# Editing a minibinder against a bacterial sugar isomerase

The target is a bacterial sugar isomerase involved in processing exogenous sialic acid, possibly just one domain of it: MQWVLAYLAKTPLAQLSCGRHEIDGELIFMNVMEFDTQLAENKKAEMHQTYADVQLLISGIEGIEYSVLTPTEHLEPYHADDDYQLIAEIPDKSQLRMLPGMFAVFLPGEPHKPGCQIAGSGTIKKAVVKVHYSLL

The starting minibinder has 79 residues: MRRRLFENPNRLVIVAPLQGLSPEQVERLAEVVDEVIDKAAAGELEPEEVILHLGVNPEEFEGSRNAEEVHEEFMRRIR

The predicted pose of the binder on its target:
């Protein structure tokens, strides 16, 4: 994590173009995104198997739902090509309120529902660094 | 290694401020993050380590237990 956090702390992320930025081939890459948050009830949660997420909010306000419990129900099939699995409902969910300059780490197998609307939310810009599990 | 991460019943959520930290603080923060990830992969997280709001005011999140104690321990480690 030393390199990833140092890079995020130093980089003027607000100036980066949206899209994929390669950092270390397929081992480490970053997706920069800008979009409007949605009501949590209109979204599904997700989890990954190959990559950990380091999600940093660049601008706006973002809600992220998560759970400390392993989901056993409402699991959709895993999509290996894009490393995701959707989950219709997370058990005993909790909510994060992300502010610009904060980051969150979601390890492989950890359910999270990012991009949720909260009071005062709207358009957000964020960076998601994908770190291959072999580097963990 | 991948199998061990998926088989652990404990979940890890790390939330921390990054922007505005000194290079030395970022280095210490990264050491704490790597230590907690290693514990998660080994199945060695304590119940109070399942949700880590590092350097974040407890009022800014829900669902965490012992968050204030974890926050204070984190602030000591990165100073």
């Amino acid at each position: 994590m030393q390199w990833v956090l140092a890079y995020l702390a130093k980089t003027p992320l607000a100036q980066l173009s949206c899209g994929r930025h390669e950092i270390d081939g397929e081992l480490i890459f970053m997706n920069v995104m800008e979009f409007d948050t949605q009501l949590a009830e209109n979204k599904k949660a997700e989890m990954h198997q190959t990559y950990a997420d380091v999600q940093l909010l660049i601008s706006g306000i973002e809600g992220i739902e998560y759970s400390v419990l392993t989901p056993t129900e409402h699991l959709e099939p895993y999509h290996a090509d894009d490393d995701y699995q959707l989950i219709a409902e997370i058990p005993d969910k909790s909510q994060l309120r992300m502010l610009p300059g904060m980051f969150a780490v979601f390890l492989p197998g950890e359910p999270h529902k990012p991009g949720c609307q909260i009071a005062g939310s709207g358009t957000i810009k964020k960076a998601v660094v994908k770190v291959h599990y072999s580097l963990l | 290694m991948r199998r061990r991460l998926f088989e652990n019943p404990n979940r890890l959520v790390i939330v921390a401020p990054l922007q505005g930290l000194s290079p030395e603080q970022v280095e210490r923060l990264a050491e704490v993050v790597d230590e907690v990830i290693d514990k998660a992969a080994a199945g060695e997280l304590e119940p109070e380590e399942v949700i880590l709001h590092l350097g974040v005011n407890p009022e800014e999140f829900e669902g965490s237990r012992n968050a204030e104690e974890v926050h204070e321990e984190f602030m000591r480690r990165i100073r």

The binder's first strand pairs with a hydrophobic target strand at Phe103 and Val105, while its first helix lies against the target's N-terminus. All structures and outcomes here are computed, so every statement about binding is a prediction from a modelled interface.

Each trial edits the best design so far, called the reference. Residues belong to the binder unless marked as the target's.

## Trial 1: Arg2 to Asn, Phe6 to Met, Gln19 to Thr

What follows from editing residues that touch target Tyr133, Gln49/Pro108 and Leu8/Gly101, respectively?

Result: The set is predicted to be neutral. Contacts with target Tyr133, Gln49 and Leu8 disappear, suggesting they contribute little.

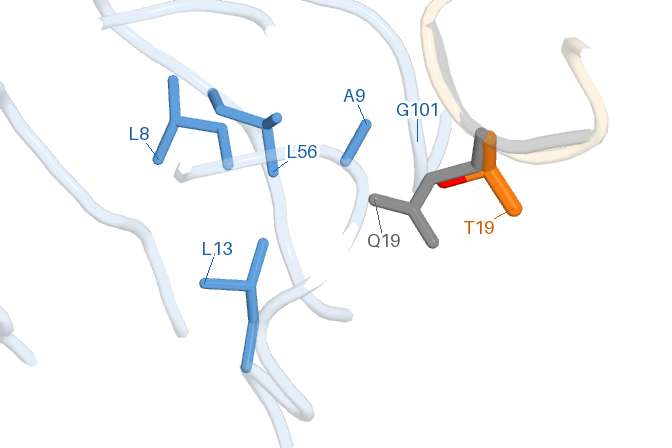
Gln19 (gray) to Thr (orange), with target Leu8 and Gly101 in blue. Here and below, any dashes link polar atoms that lie close in one sampled model; the text counts only contacts that most of the models share.

## Trial 2: Arg2 to Glu, Val15 to Ile, Val33 to Phe

These positions touch target Tyr133, Leu96 and Met1. How do a reversed charge and added bulk fare?

Result: The variant underperforms in silico. It cannot be placed reliably, so the cause stays unclear.

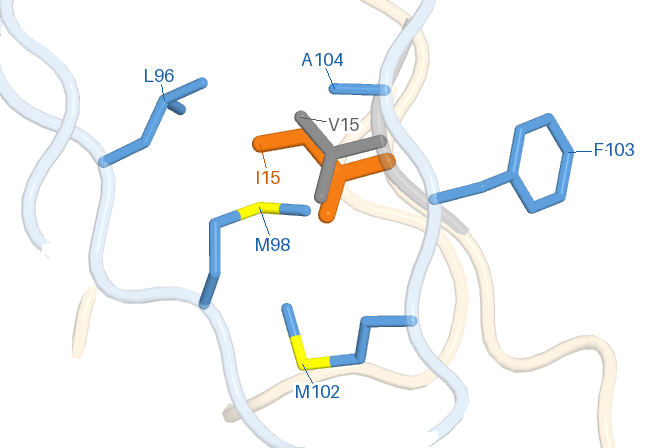
Val15 to Ile, near target Leu96 and Ala104.

## Trial 3: Ile37 to Tyr, Phe61 to Leu

Ile37 rests against target Met1 and Leu107, while Phe61 grazes target Gln95 and Leu96. Do these edits matter?

Result: Predicted binding holds level. Tyr37 meets target Val105 and Leu107, Leu61 has no steady partner, and small changes elsewhere may cancel out.

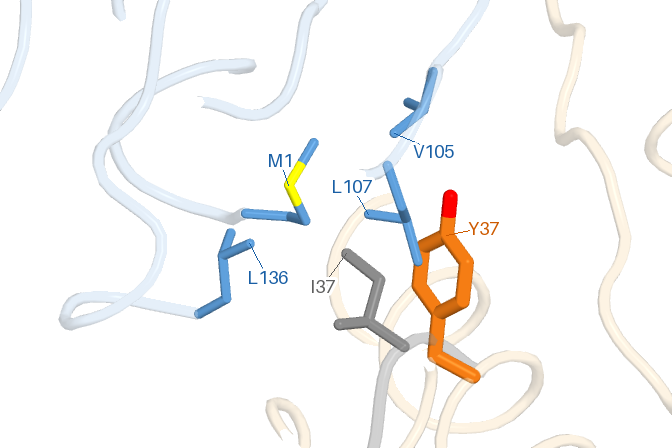
Ile37 to Tyr, near target Val105 and Leu107.

## Trial 4: Phe6 to Thr, Ala16 to Asp, Glu31 to Asn

Phe6 touches target Gln49 and Pro108, Ala16 pairs with target Phe103, and Glu31 brushes target Gln2. What do polar replacements do?

Result: They are expected to reduce affinity. No dependable complex emerges, perhaps because burying aspartate against a phenyl ring is costly.

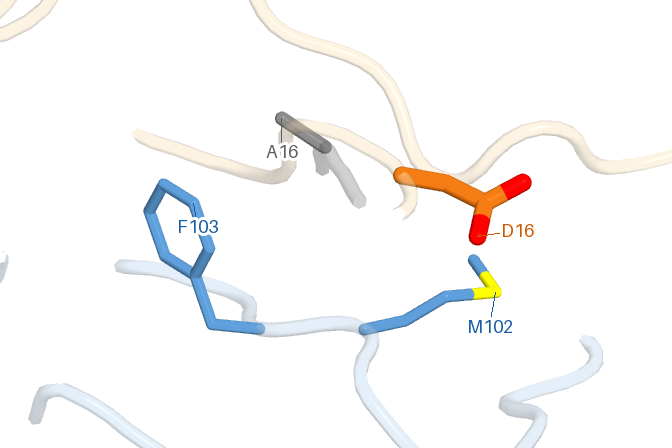
Ala16 to Asp, overlaid on the reference pose beside target Phe103.

## Trial 5: Ile14 to Tyr, Ala30 to Ser, Ile37 to Leu

What happens when the partners of target Val105, Gln2 and Met1/Leu107 change together?

Result: The modelled interaction gets weaker, and the binder's placement is uncertain. Tyrosine may fit the paired strand less well than compact, β-branched isoleucine.

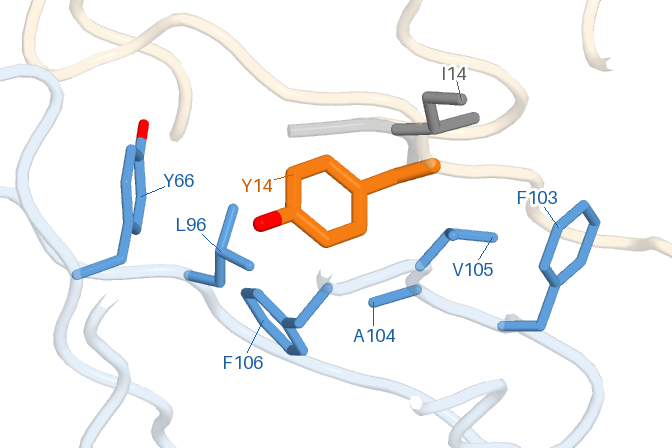
Ile14 to Tyr, overlaid on the reference pose beside target Val105.

## Trial 6: Ile14 to Trp, Asp34 to Leu

Ile14 pairs with target Val105, and Asp34 hydrogen-bonds to target Met1's backbone. How does more hydrophobic surface fare?

Result: It is predicted to diminish binding, with no settled pose. Tryptophan may crowd the strand, and leucine's side chain cannot hydrogen-bond.

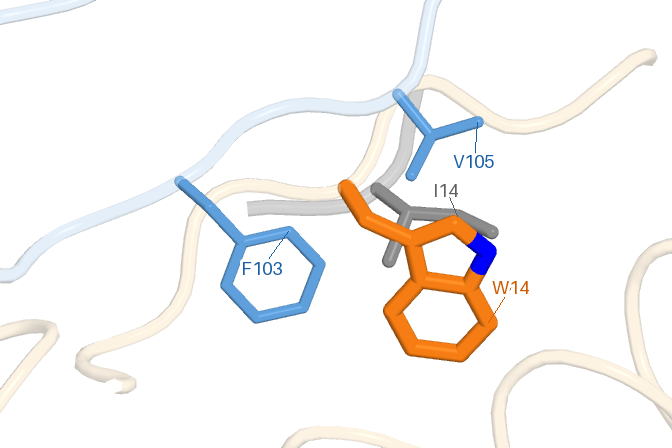
Ile14 to Trp, near target Phe103 and Val105.

## Trial 7: Ala30 to Phe, Ala40 to Val

Ala30 sits against target Gln2, and Ala40 skims target Leu107. What if both grow?

Result: The pair is predicted to be deleterious. The geometry is unresolved, but extra bulk could push the helix away.

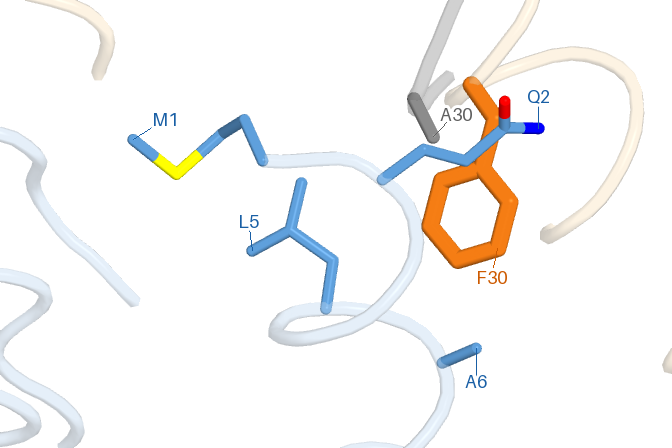
Ala30 to Phe, near target Gln2 and Leu5.

## Trial 8: Val26 to Leu, Leu29 to Pro, Val33 to Tyr

This helix face meets target Leu5, Phe103 and Met1. What does reshaping it do?

Result: The design underperforms in silico and lacks a trustworthy pose. Proline, having no backbone NH, may disrupt the helix.

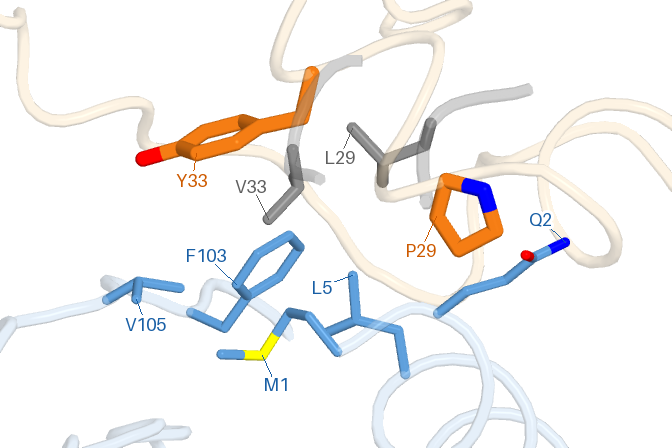
Val33 to Tyr and Leu29 to Pro, near target Met1 and Phe103.

## Trial 9: Arg2 to Leu, Val15 to Gln, Val56 to Ile

How does the interface respond to new side chains opposite target Tyr133, Leu96 and Met102?

Result: Expected affinity is about unchanged. Gln15 keeps target Leu96, reaches target Met98 and hydrogen-bonds to target Arg97's backbone, possibly offsetting contacts lost at positions 2 and 56.

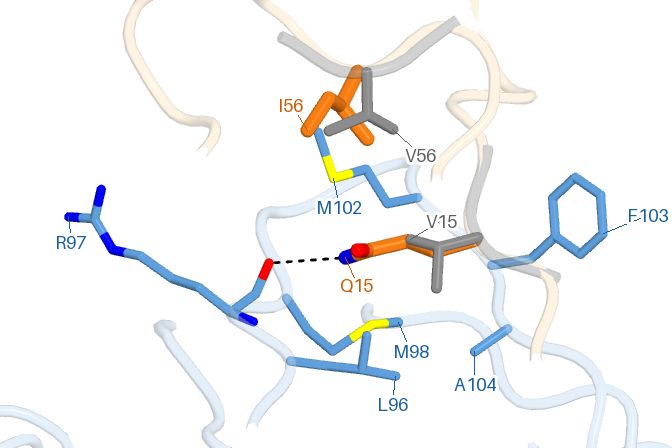
Val15 to Gln and Val56 to Ile, near target Leu96, Arg97 and Met102.

## Trial 10: Val13 to Met, Ala16 to Phe, Ala30 to Leu

These small residues touch target Tyr66/Phe106, Phe103 and Gln2. What comes of enlarging them?

Result: Binding is predicted to diminish. Crowding is plausible, though there is no reliable structure to confirm it.

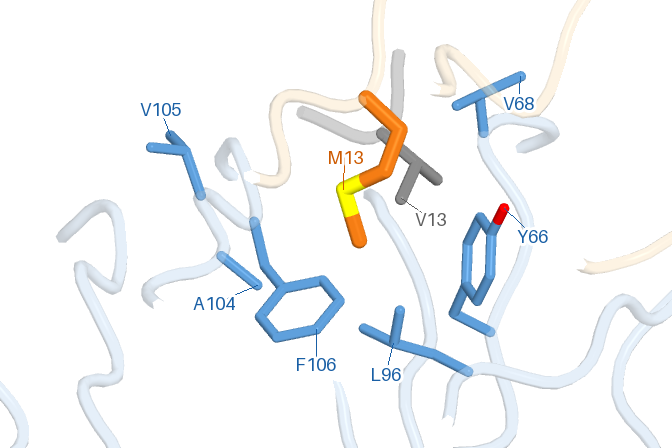
Val13 to Met, near target Tyr66 and Phe106.

## Trial 11: Arg2 to Phe, Phe6 to Val, Glu27 to Asp

The originals contact target Tyr133, Gln49/Pro108 and Gln2. What do a relocated ring and a shorter acid do?

Result: The edits are predicted to be neutral. Phe2 covers target Pro108 and Tyr133, perhaps compensating as Val6 disengages, and Asp27 hydrogen-bonds to target Gln2.

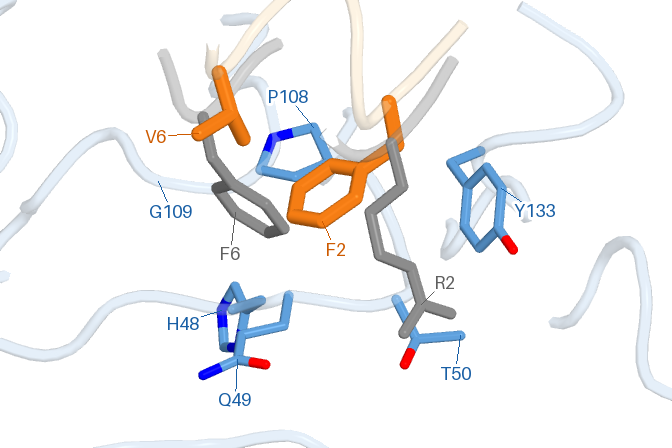
Arg2 to Phe and Phe6 to Val, near target Pro108 and Tyr133.

## Trial 12: Ala16 to Met, Pro17 to Lys, Glu60 to His

Ala16 pairs with target Phe103, Pro17 grazes that stretch, and Glu60 forms a salt bridge with target Arg97. What follows their replacement?

Result: The modelled interaction is about as strong. Met16 preserves the pairing and Lys17 touches target Met102. New backbone bonds from His60 and Glu62 to target Arg97 and Gln95 may balance the lost bridge.

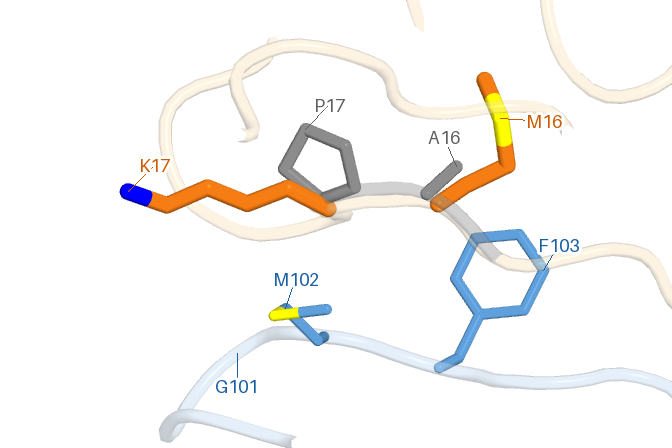
Ala16 to Met and Pro17 to Lys, near target Met102 and Phe103.

## Trial 13: Leu12 to Val, Gln19 to Glu, Glu62 to Ser

Leu12 contacts target Leu107 and Glu110, Gln19 bonds to target Leu8 and Gly101, and Glu62 brushes target Gln95. How do these loop edits fare?

Result: They are predicted to boost binding, making this the reference. Val12 and Glu19 retain their backbone bonds to target Glu110 and Gly101, Ser62 sits free, and Val26 gains target Ala9. These contacts do not readily explain the gain.

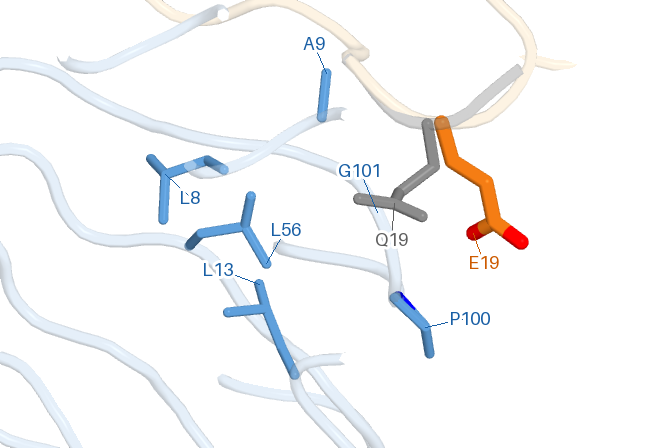
Gln19 to Glu, near target Leu8 and Gly101.

## Trial 14: Arg3 to Tyr, Val12 to Phe, Val13 to Glu

Arg3 skims target Tyr133, Val12 bonds to target Glu110, and Val13 lies against target Tyr66 and Phe106. What do two rings and an acid bring?

Result: The modelled interaction gets far weaker, without a credible pose. A carboxylate against two aromatic rings is a likely, though unisolated, cause.

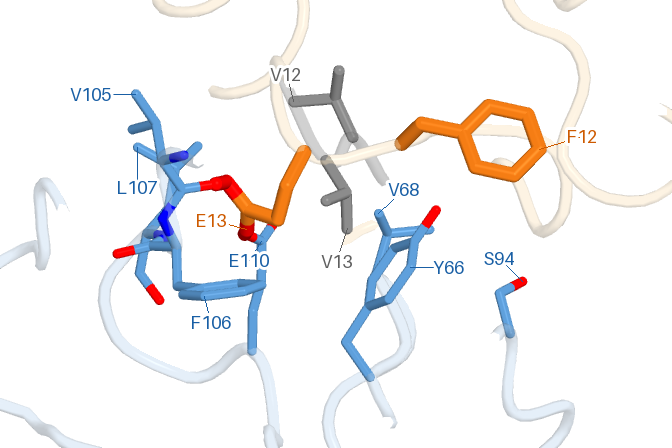
Val13 to Glu and Val12 to Phe, near target Tyr66, Phe106 and Glu110.

## Trial 15: Pro17 to Gln, Asn57 to Pro, Phe61 to Tyr

Pro17 grazes target Gly101 through Phe103, and the other two have no lasting contact. Do these peripheral positions matter?

Result: The edits are expected to enhance affinity and are carried forward. Gln17 meets target Gly101, Tyr61 brushes target Leu96, and Arg11 gains contacts with target Pro108 and Glu110. Proline may suit a loop better than a strand, but no single edit can be credited.

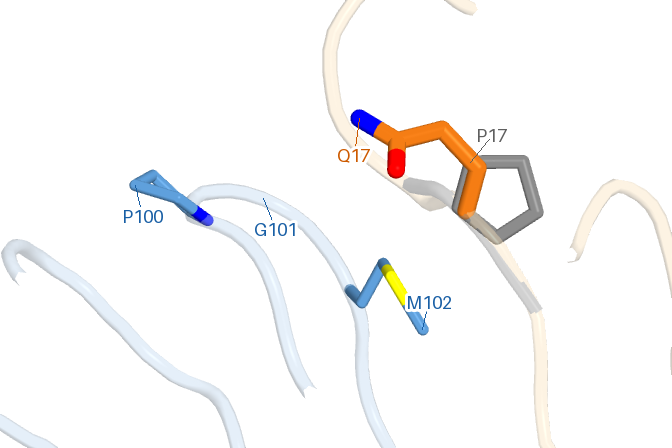
Pro17 to Gln, near target Gly101 and Met102.

## Trial 16: Ile51 to Tyr, Glu60 to Leu

Ile51 touches target Tyr66, and Glu60 pairs its charge with target Arg97. What do a phenol and a nonpolar side chain offer?

Result: The pair is predicted to boost binding greatly and enters the reference. Tyr51 spans target Tyr66 through Val68, hydrogen-bonding to target Ser67 and the Val68 backbone. Leu60 nestles against target Arg97, Leu99 and Met102, while Leu60 and Ser62 form backbone bonds with target Arg97 and Gln95. Those backbone bonds also arise in neutral trial 12, so the side chains probably matter.

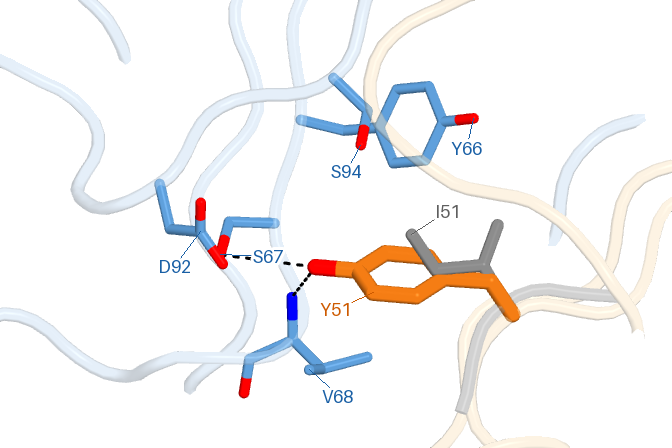
Ile51 to Tyr, near target Tyr66, Ser67 and Val68.

## Trial 17: Ile14 to His, Val15 to Phe, Ala16 to Met

These strand residues touch target Val105, Leu96 and Phe103. What happens when all three change?

Result: They are predicted to be strongly deleterious. Pairing persists and Phe15 adds target Tyr66, Ala104 and Phe106, but Tyr51 loses its bond to target Ser67, and Leu5 and Glu27 also lose contacts. A bulkier strand may disturb the surrounding fit.

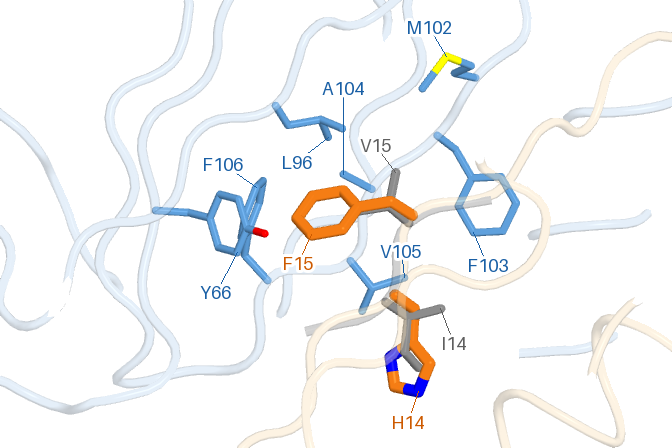
Val15 to Phe and Ile14 to His, near target Tyr66, Leu96 and Val105.

## Trial 18: Ile37 to Pro, Tyr51 to Ile, Leu60 to Trp

Ile37 touches target Leu107, Tyr51 covers target Tyr66 through Val68, and Leu60 meets target Arg97, Leu99 and Met102. How do their replacements compare?

Result: The variant underperforms in silico by a wide margin. Ile51 disengages and Trp60 retains only target Leu99, probably weakening two anchors. Pro37 keeps its contact but may distort the helix.

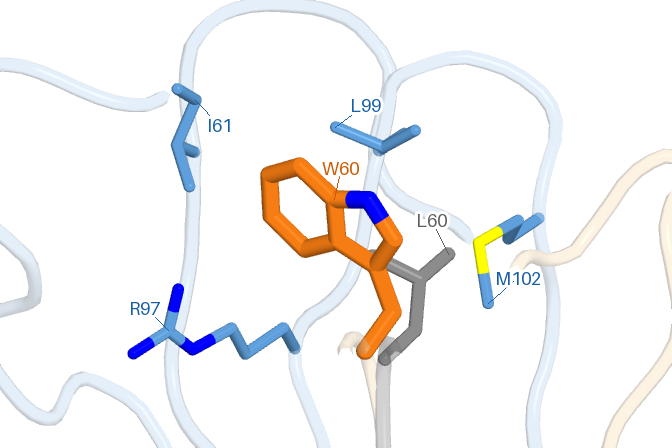
Leu60 to Trp, near target Arg97, Leu99 and Met102.

## The final design and what this target wants

The best design comes from trial 16, includes the edits of trials 13 and 15, and far outperforms the start in silico: MRRRLFENPNRVVIVAQLEGLSPEQVERLAEVVDEVIDKAAAGELEPEEVYLHLGVPPELYSGSRNAEEVHEEFMRRIR

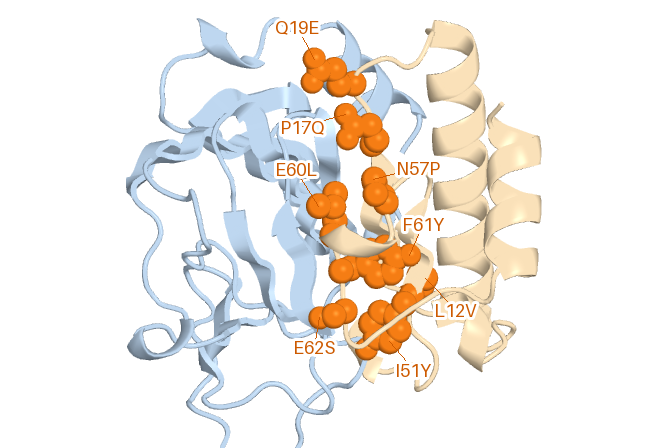
The final complex, with the target pale blue, the binder pale orange and changed side chains as orange spheres.

The predictions favor backbone pairing from binder residues 14, 16, 18 and 19 to target Val105, Phe103 and Gly101, supported by aliphatic Val13, Ile14, Val15, Ala16 and Leu18. Along the target's N-terminus, they favor an intact helix with small Ala30 and Val33. On the flanks, the favored combination is a hydrogen-bonding aromatic at 51 and a medium-sized hydrophobe at 60. Positions 2 and 6 appear tolerant.

The predictions disfavor acids at 13 or 16, rings at 14, 15 or 33, bulk at 30, and proline within the helix. Each was tested alongside other edits, so these cautions remain inferences.